# Mutating a minibinder against a BON domain-containing protein

The target is a BON domain-containing protein from Alphaproteobacteria.

Target sequence: MTVRADGAILLEGECPVEDSEALVQALQDSPGRVIDWTGATRLHTSVVQVVLLAERQVIGPCGDPFVARWIEPSMVAASVVEG

Starting binder: SEELKKFIEFIINFAKTTKYNLKRFKKLGLSGEVAESIISKLKKYSMSEDLKQWVKNFIKMNKKLFKKDLGLSDEEIEKLEKALLEEIEKIMNN

In silico complex, binder last:
Amino acid sequence: MTVRADGAILLEGECPVEDSEALVQALQDSPGRVIDWTGATRLHTSVVQVVLLAERQVIGPCGDPFVARWIEPSMVAASVVEG
Amino acid sequence: SEELKKFIEFIINFAKTTKYNLKRFKKLGLSGEVAESIISKLKKYSMSEDLKQWVKNFIKMNKKLFKKDLGLSDEEIEKLEKALLEEIEKIMNN
């Protein structure tokens, strides 16, 4: 997992189970930044769980095909940015 | 089917990682408003009834995919749901 502070918290490539802790820390350290998972290729369930529980805005589509098909559609209302 | 197997595996792993993430985040002393909010939600899901409700909702949201892409009947989806809820109960009570 790559967590960069250049505008979004980036989930890139393979994000194994250990990245769940790093993601929580990044969310805590960057309360105004959205999550961008368009560059992910494989997200461990523990990482996906943190994304879902954070209720932070997420930039999609998710690069992990399983997440994009089965998980991300349930998040559409949370991803919509409207005043 | 392989896609159904992946979905089942994800749900079972979601239950397992609830316990894993809660235990790990508490042990590492993760703190702050965001971290504590996530830990609070994990504590809620470590109560098996709240996790079961989450699973029921997730299956409902994917009902069209189960029917159209995997060819499951309403009855087969209900059996899948019951089997998953039973497995989750085993995981959360161990």
């Amino acid at each position: 997992m790559t967590v960069r502070a250049d505008g979004a918290i980036l989930l890139e490539g393979e994000c194994p189970v250990e990245d769940s802790e790093a993601l929580v820390q990044a969310l805590q350290d960057s309360p105004g930044r959205v999550i961008d998972w368009t560059g992910a290729t494989r997200l461990h369930t523990s990482v996906v769980q943190v994304v879902l529980l954070a209720e932070r805005q997420v930039i999609g589509p998710c690069g992990d095909p399983f997440v994009a098909r089965w998980i991300e559609p349930s998040m559409v209302a949370a991803s919509v940015v409207e005043g | 089917s392989e896609e159904l197997k992946k979905f089942i595996e994800f749900i079972i792993n979601f239950a397992k990682t609830t316990k894993y993430n809660l235990k790990r985040f508490k042990k590492l002393g993760l703190s702050g408003e965001v971290a504590e909010s996530i830990i609070s939600k994990l504590k809620k899901y470590s109560m098996s009834e709240d996790l079961k409700q989450w699973v029921k909702n997730f299956i409902k949201m994917n009902k069209k995919l189960f029917k159209k892409d995997l060819g499951l009947s309403d009855e087969e989806i209900e059996k899948l749901e019951k089997a998953l809820l039973e497995e989750i109960e085993k995981i959360m009570n161990n």

Every structure and binding outcome described here is computed rather than measured.

## Trial 1: I38Y

Given I38Y, predicted binding drops. The binder's Ile38 rests against target Val24 and Ala54. Tyrosine keeps Val24 and reaches Gln49, Val50 and Leu53, but binder Thr17 and Tyr20 lose contacts, suggesting that the larger ring unsettles helix 1. The starting design remains the current lead.

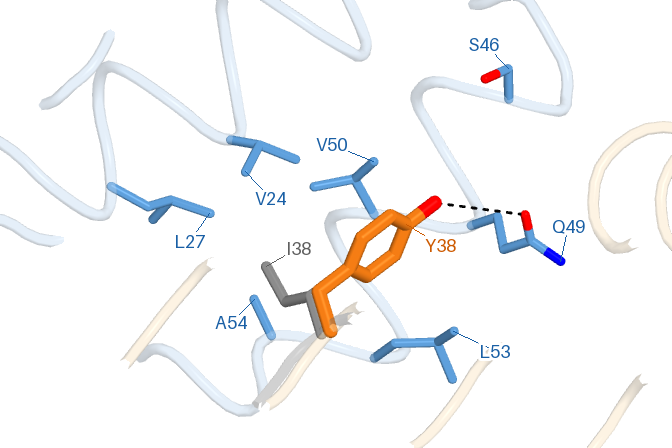
I38Y, with the old side chain gray, the new one orange and target residues blue, including Val24, Gln49, Val50 and Leu53. The close-ups each come from a single predicted structure, whose polar contacts are dashed; a bond that most other predictions lack is treated as absent in the text.

## Trial 2: N13M, A35L and D69N

In the N13M, A35L and D69N variant, modelled binding is about as strong as in the current lead. Binder positions 13 and 35 keep their contacts with target Thr45 and Gln28. Asn69 still touches target Arg69 without the former salt bridge, so that charge pair may be dispensable.

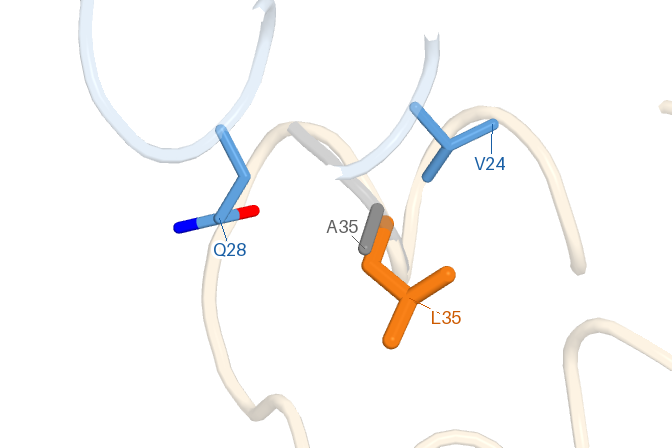
A35L beside target Val24 and Gln28.

## Trial 3: L28K

With L28K included, the binder is expected to track the current lead closely. Lysine lies against target Glu21 as leucine does, forming no salt bridge despite their opposite charges. The mutation is set aside.

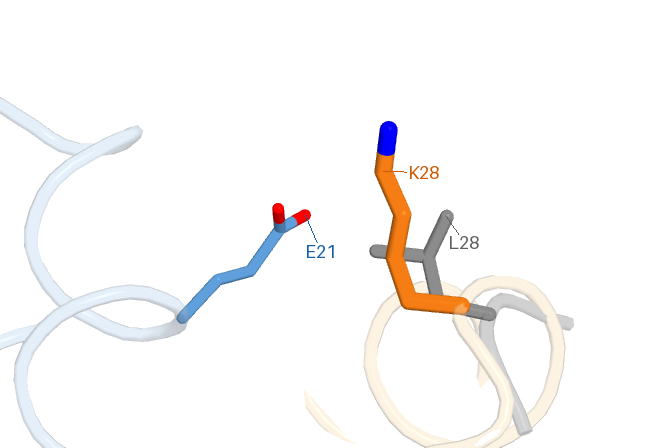
L28K beside target Glu21.

## Trial 4: T17S

With T17S, the binder is predicted to grip the target better. Serine stays against target Thr45 and Ser46, but the hydrogen bond moves from Gln49 to the Ser46 backbone. Binder Tyr20 also gains a hydrogen bond to target Glu21. Losing the methyl group may free the hydroxyl to reorient. This variant becomes the current lead.

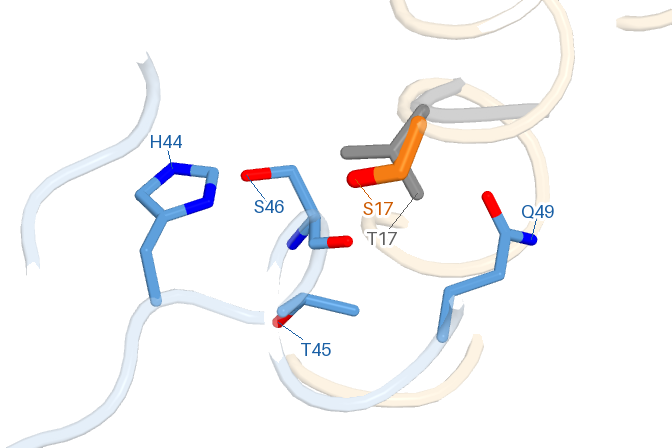
T17S near target Thr45, Ser46 and Gln49.

## Trial 5: E3W, F10W and T18L

If the binder takes on E3W, F10W and T18L, its predicted engagement is impaired. Trp3 gives up a salt bridge to target Arg69 and a hydrogen bond to target Trp70, while Leu18 loses the side-chain hydrogen bond to target Gln49. Trp10 keeps phenylalanine's partners. No single mutation can be blamed.

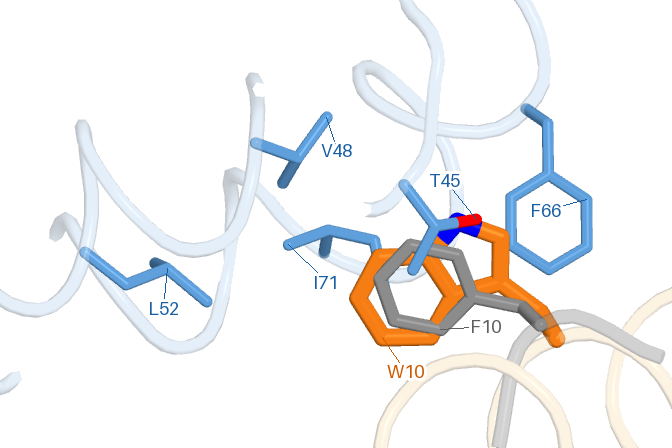
F10W among target Thr45, Val48, Phe66 and Ile71.

## Trial 6: F10L

The computed affinity of the F10L variant comes out far behind the current lead. Binder Phe10 spans target Thr45, Val48, Phe66 and Ile71, whereas leucine reaches only Phe66 and Ile71. Being hydrophobic is apparently not enough: the side chain must also fill the space.

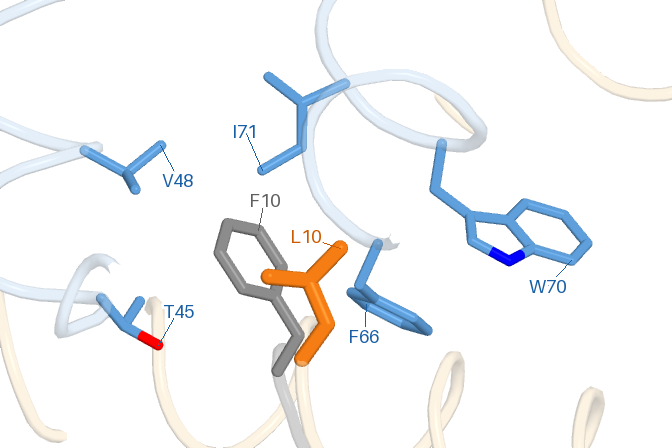
F10L among target Thr45, Val48, Phe66 and Ile71.

## Trial 7: T18W

Given T18W, predicted binding drops sharply. Binder Thr18 hydrogen-bonds to target Gln49; tryptophan instead presses against Gln49 and Leu53. Farther along helix 1, binder Glu3 loses target Trp70 and binder Phe10 loses target Thr45, as though the bulky ring displaces the helix.

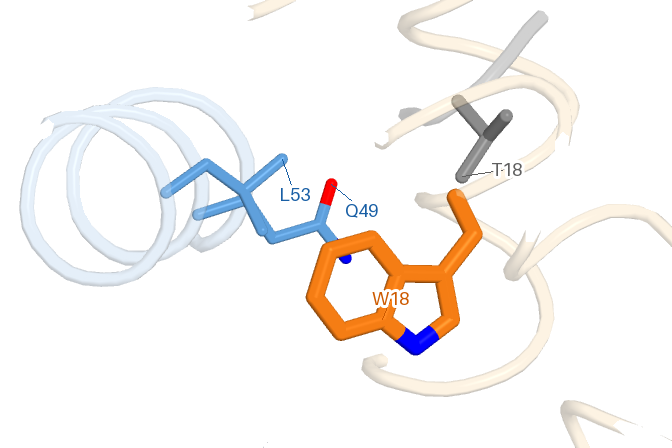
T18W beside target Gln49 and Leu53.

## Trial 8: L42D

In the L42D variant, modelled binding is much weaker than in the current lead. Leu42, on binder helix 2, sits against target Gln49 and Leu53. The variant cannot be placed reliably, so its contacts are unknown, but burying a charge here is plausibly costly.

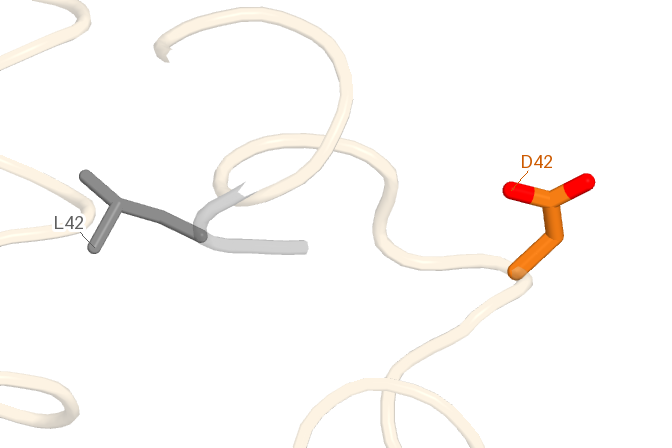
L42D, with the old binder laid onto the new pose and no target residue close enough to draw.

## Trial 9: F66N

With F66N included, the binder is expected to bind much like the current lead. The binder's Phe66, on helix 3, leans on target Trp70, which asparagine only grazes. Other binder residues surround that tryptophan and may make up the difference. The mutation is not kept.

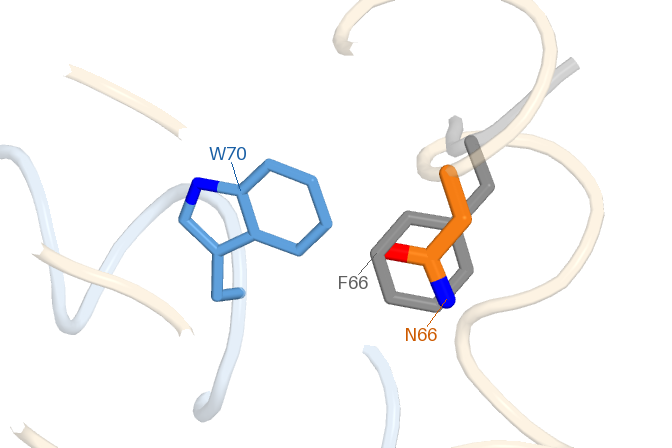
F66N beside target Trp70.

## Trial 10: F10R

With F10R, the predicted grip is far worse. Arginine forms a salt bridge with target Asp64 and still touches target Phe66, but abandons Thr45, Val48 and Ile71. A charge pair seems a poor substitute for covering this largely nonpolar patch.

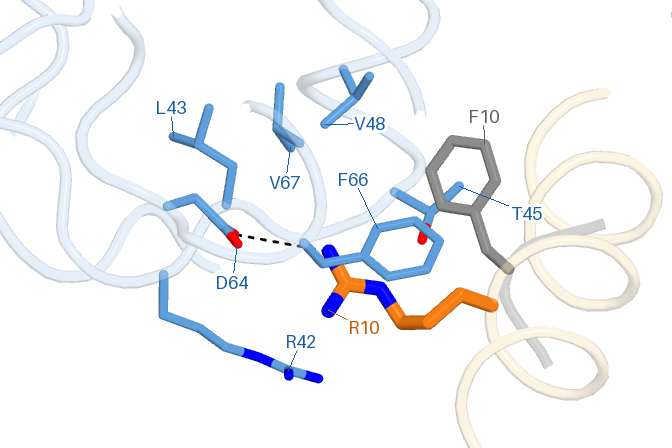
F10R near target Thr45, Val48, Asp64 and Phe66.

## Trial 11: F25I, E33L and L42E

If the binder takes on F25I, E33L and L42E, its engagement is predicted to be severely impaired. In the current lead, Phe25 covers target Ser20, Glu21, Val24 and Val50, and the Glu33 backbone bonds to target Gln28. The variant's placement is too uncertain to read contacts. Another acid at binder position 42 echoes L42D, though the other mutations may contribute.

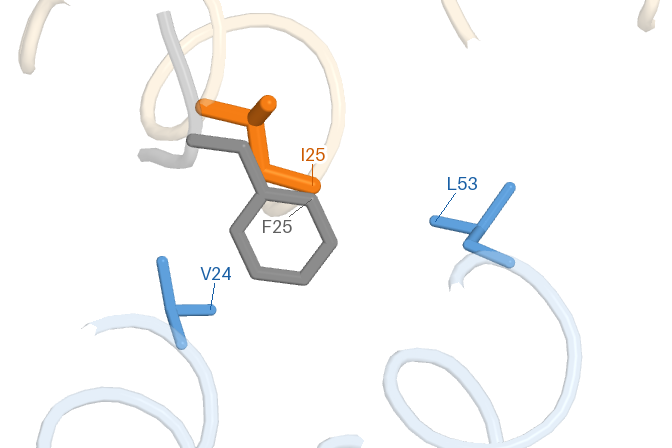
F25I near target Val24 and Leu53, with the old binder laid onto the new pose.

## Trial 12: S17L, R24Y and F25Q

The computed affinity of the S17L, R24Y and F25Q variant falls far behind the current lead. Leu17 loses the hydrogen bond to target Ser46, Tyr24 swaps a salt bridge with target Glu21 for a hydrogen bond, and Gln25 hardly reaches the surface phenylalanine covers. Any of these could matter.

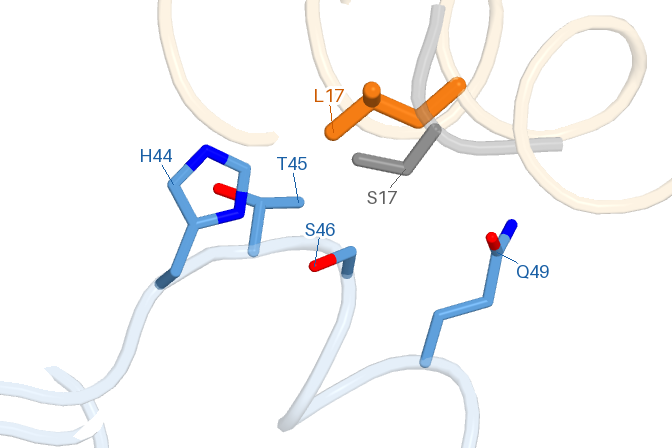
S17L near target His44, Thr45 and Ser46.

## Trial 13: K6M, F14Q and L70R

Given K6M, F14Q and L70R, predicted binding declines. Met6 still meets target Phe66. Gln14 adds a hydrogen bond to target Gln49 but loses packing against Gln49 and Leu52, while Arg70 lets go of target Trp70. Reduced nonpolar contact is a possible cause, with each mutation's share unknown.

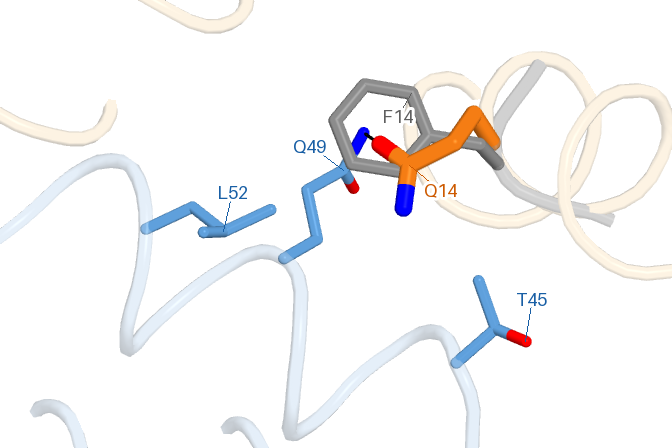
F14Q near target Thr45, Gln49 and Leu52.

## Trial 14: F25Y

In the F25Y variant, modelled binding is weaker than in the current lead. Tyrosine gains a hydrogen bond to target Ser20 but leaves Val50, and binder Ser17 and Tyr20 lose their hydrogen bonds to the target. Accommodating the hydroxyl may shift this stretch of helix 1.

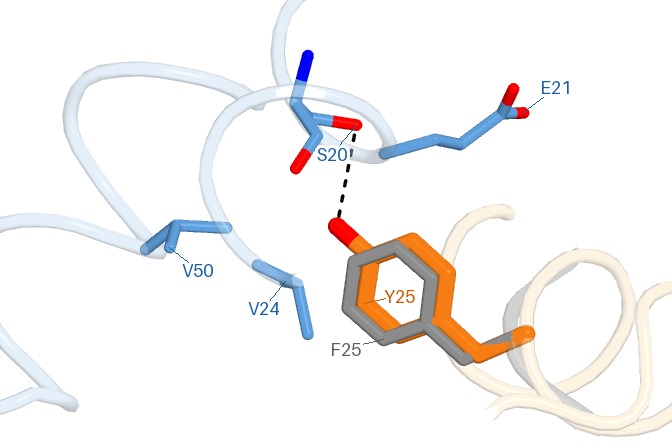
F25Y among target Ser20, Glu21, Val24 and Val50.

## Trial 15: M61K

With M61K included, the binder is expected to outbind the current lead. Met61, on binder helix 3, touches target Ser74. Lysine keeps that contact and adds a hydrogen bond to the Ser74 backbone, which may explain the gain. M61K joins T17S in the current lead.

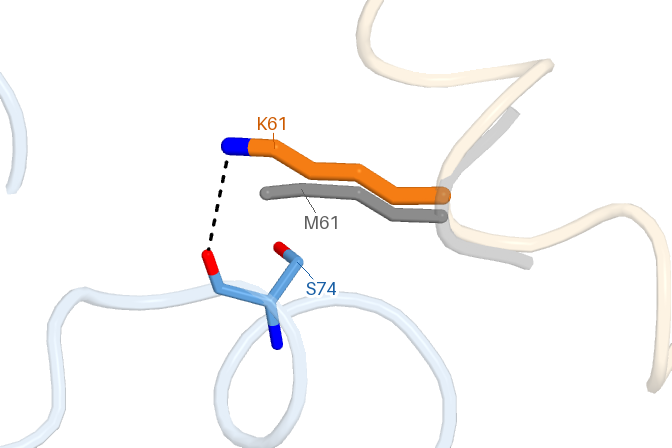
M61K beside target Ser74.

## Trial 16: F14Y

With F14Y, the predicted grip is about the same. Tyrosine preserves the ring's contacts with target Thr45 and Gln49 and also touches Leu52. Its hydroxyl seems tolerated without clear benefit, and the current lead is unchanged.

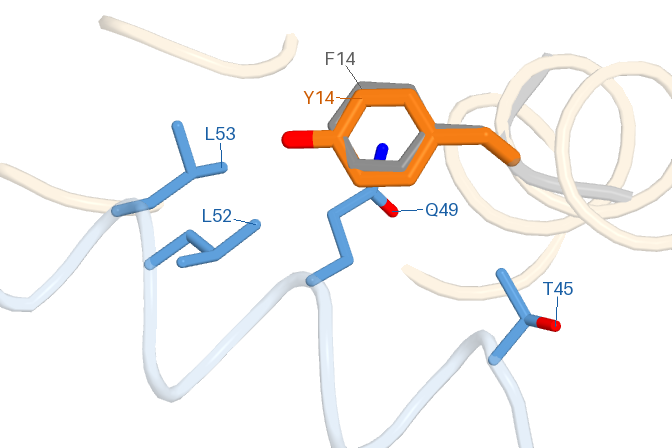
F14Y near target Thr45, Gln49 and Leu52.

## Trial 17: V34D

If the binder takes on V34D, its predicted engagement is preserved. Val34, on binder helix 2, contacts target Leu27 and Gln28; aspartate trades these for a salt bridge with target Arg56. The exchange appears to balance out and is not carried forward.

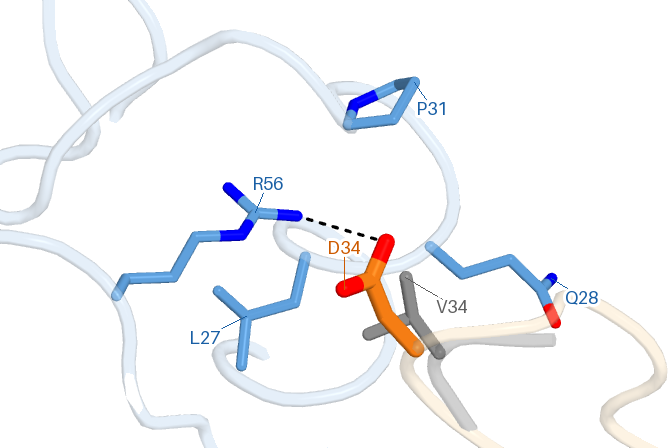
V34D near target Leu27, Gln28 and Arg56.

## Trial 18: T18V

The computed affinity of the T18V variant comes out about even with the current lead. Valine, similar in shape to threonine, loses the side-chain hydrogen bond to target Gln49 but keeps the backbone one. Taken with T18W, this suggests that size matters more than the hydroxyl. The binder keeps Thr18.

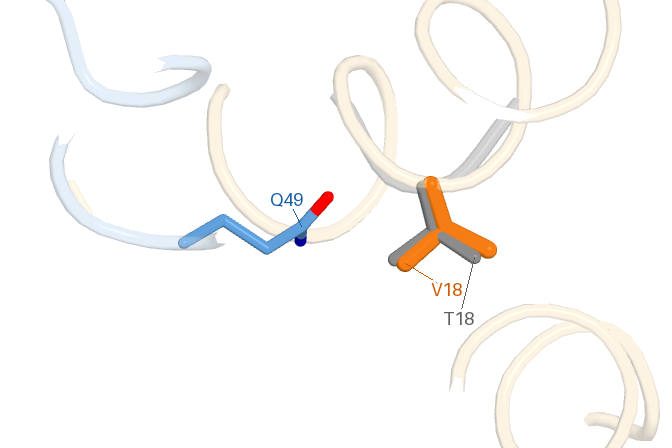
T18V beside target Gln49.

## Trial 19: F14Y, L28K and F66L

Given F14Y, L28K and F66L, predicted binding rises. Each keeps its target partners: Thr45 and Gln49 for Tyr14, Glu21 for Lys28, and Trp70 for Leu66. Elsewhere, binder Ser17 and Glu33 regain contacts while Tyr20 loses a hydrogen bond, which offers no clear explanation. F14Y and L28K each change little alone, and F66L is untested alone, so credit belongs to the combination. All three are kept.

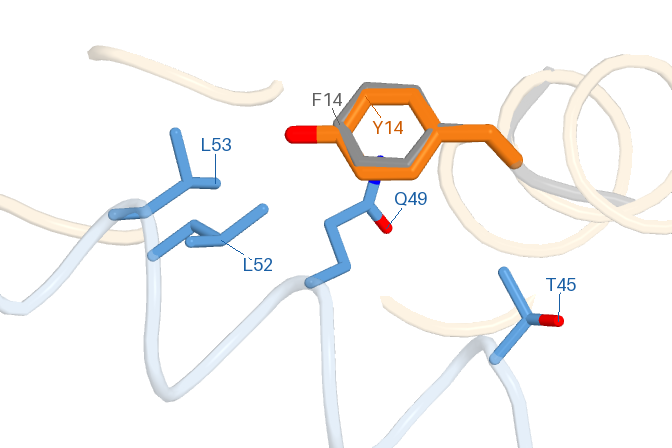
F14Y, one of this trial's mutations, near target Thr45, Gln49 and Leu52.

## The resulting design

The best design carries F14Y, T17S, L28K, M61K and F66L. It is predicted to bind far better than the start, with a confidently modelled interface.

Final sequence: SEELKKFIEFIINYAKSTKYNLKRFKKKGLSGEVAESIISKLKKYSMSEDLKQWVKNFIKKNKKLLKKDLGLSDEEIEKLEKALLEEIEKIMNN

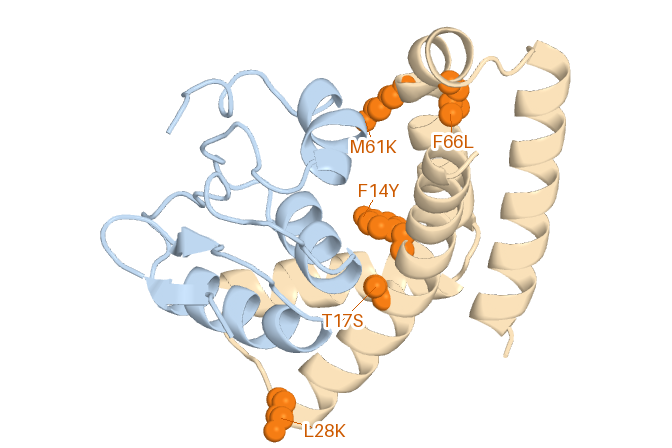
The whole final complex, with the target pale blue, the binder pale orange and side chains that differ from the start as orange spheres.

## What this target wants from a binder

The predictions favor well-fitted hydrophobic anchors: binder Phe10 across target Thr45, Val48, Phe66 and Ile71; binder Phe25 against target Val24 and Val50; and binder Leu42 against target Gln49 and Leu53. Nearby on the binder, they favor serine at 17, compact threonine or valine at 18, and isoleucine over tyrosine at 38, with phenylalanine or tyrosine acceptable at 14. Lysine is preferred at 61, although its hydrogen bond to target Ser74 is absent from the final model. Binder positions 28, 34 and 66 appear more forgiving.

The models argue against shrinking or charging binder position 10, adding tryptophan's bulk at 18, making 25 more polar, or placing an acid at 42. In these variants, a new hydrogen bond or salt bridge does not make up for an anchor's lost packing.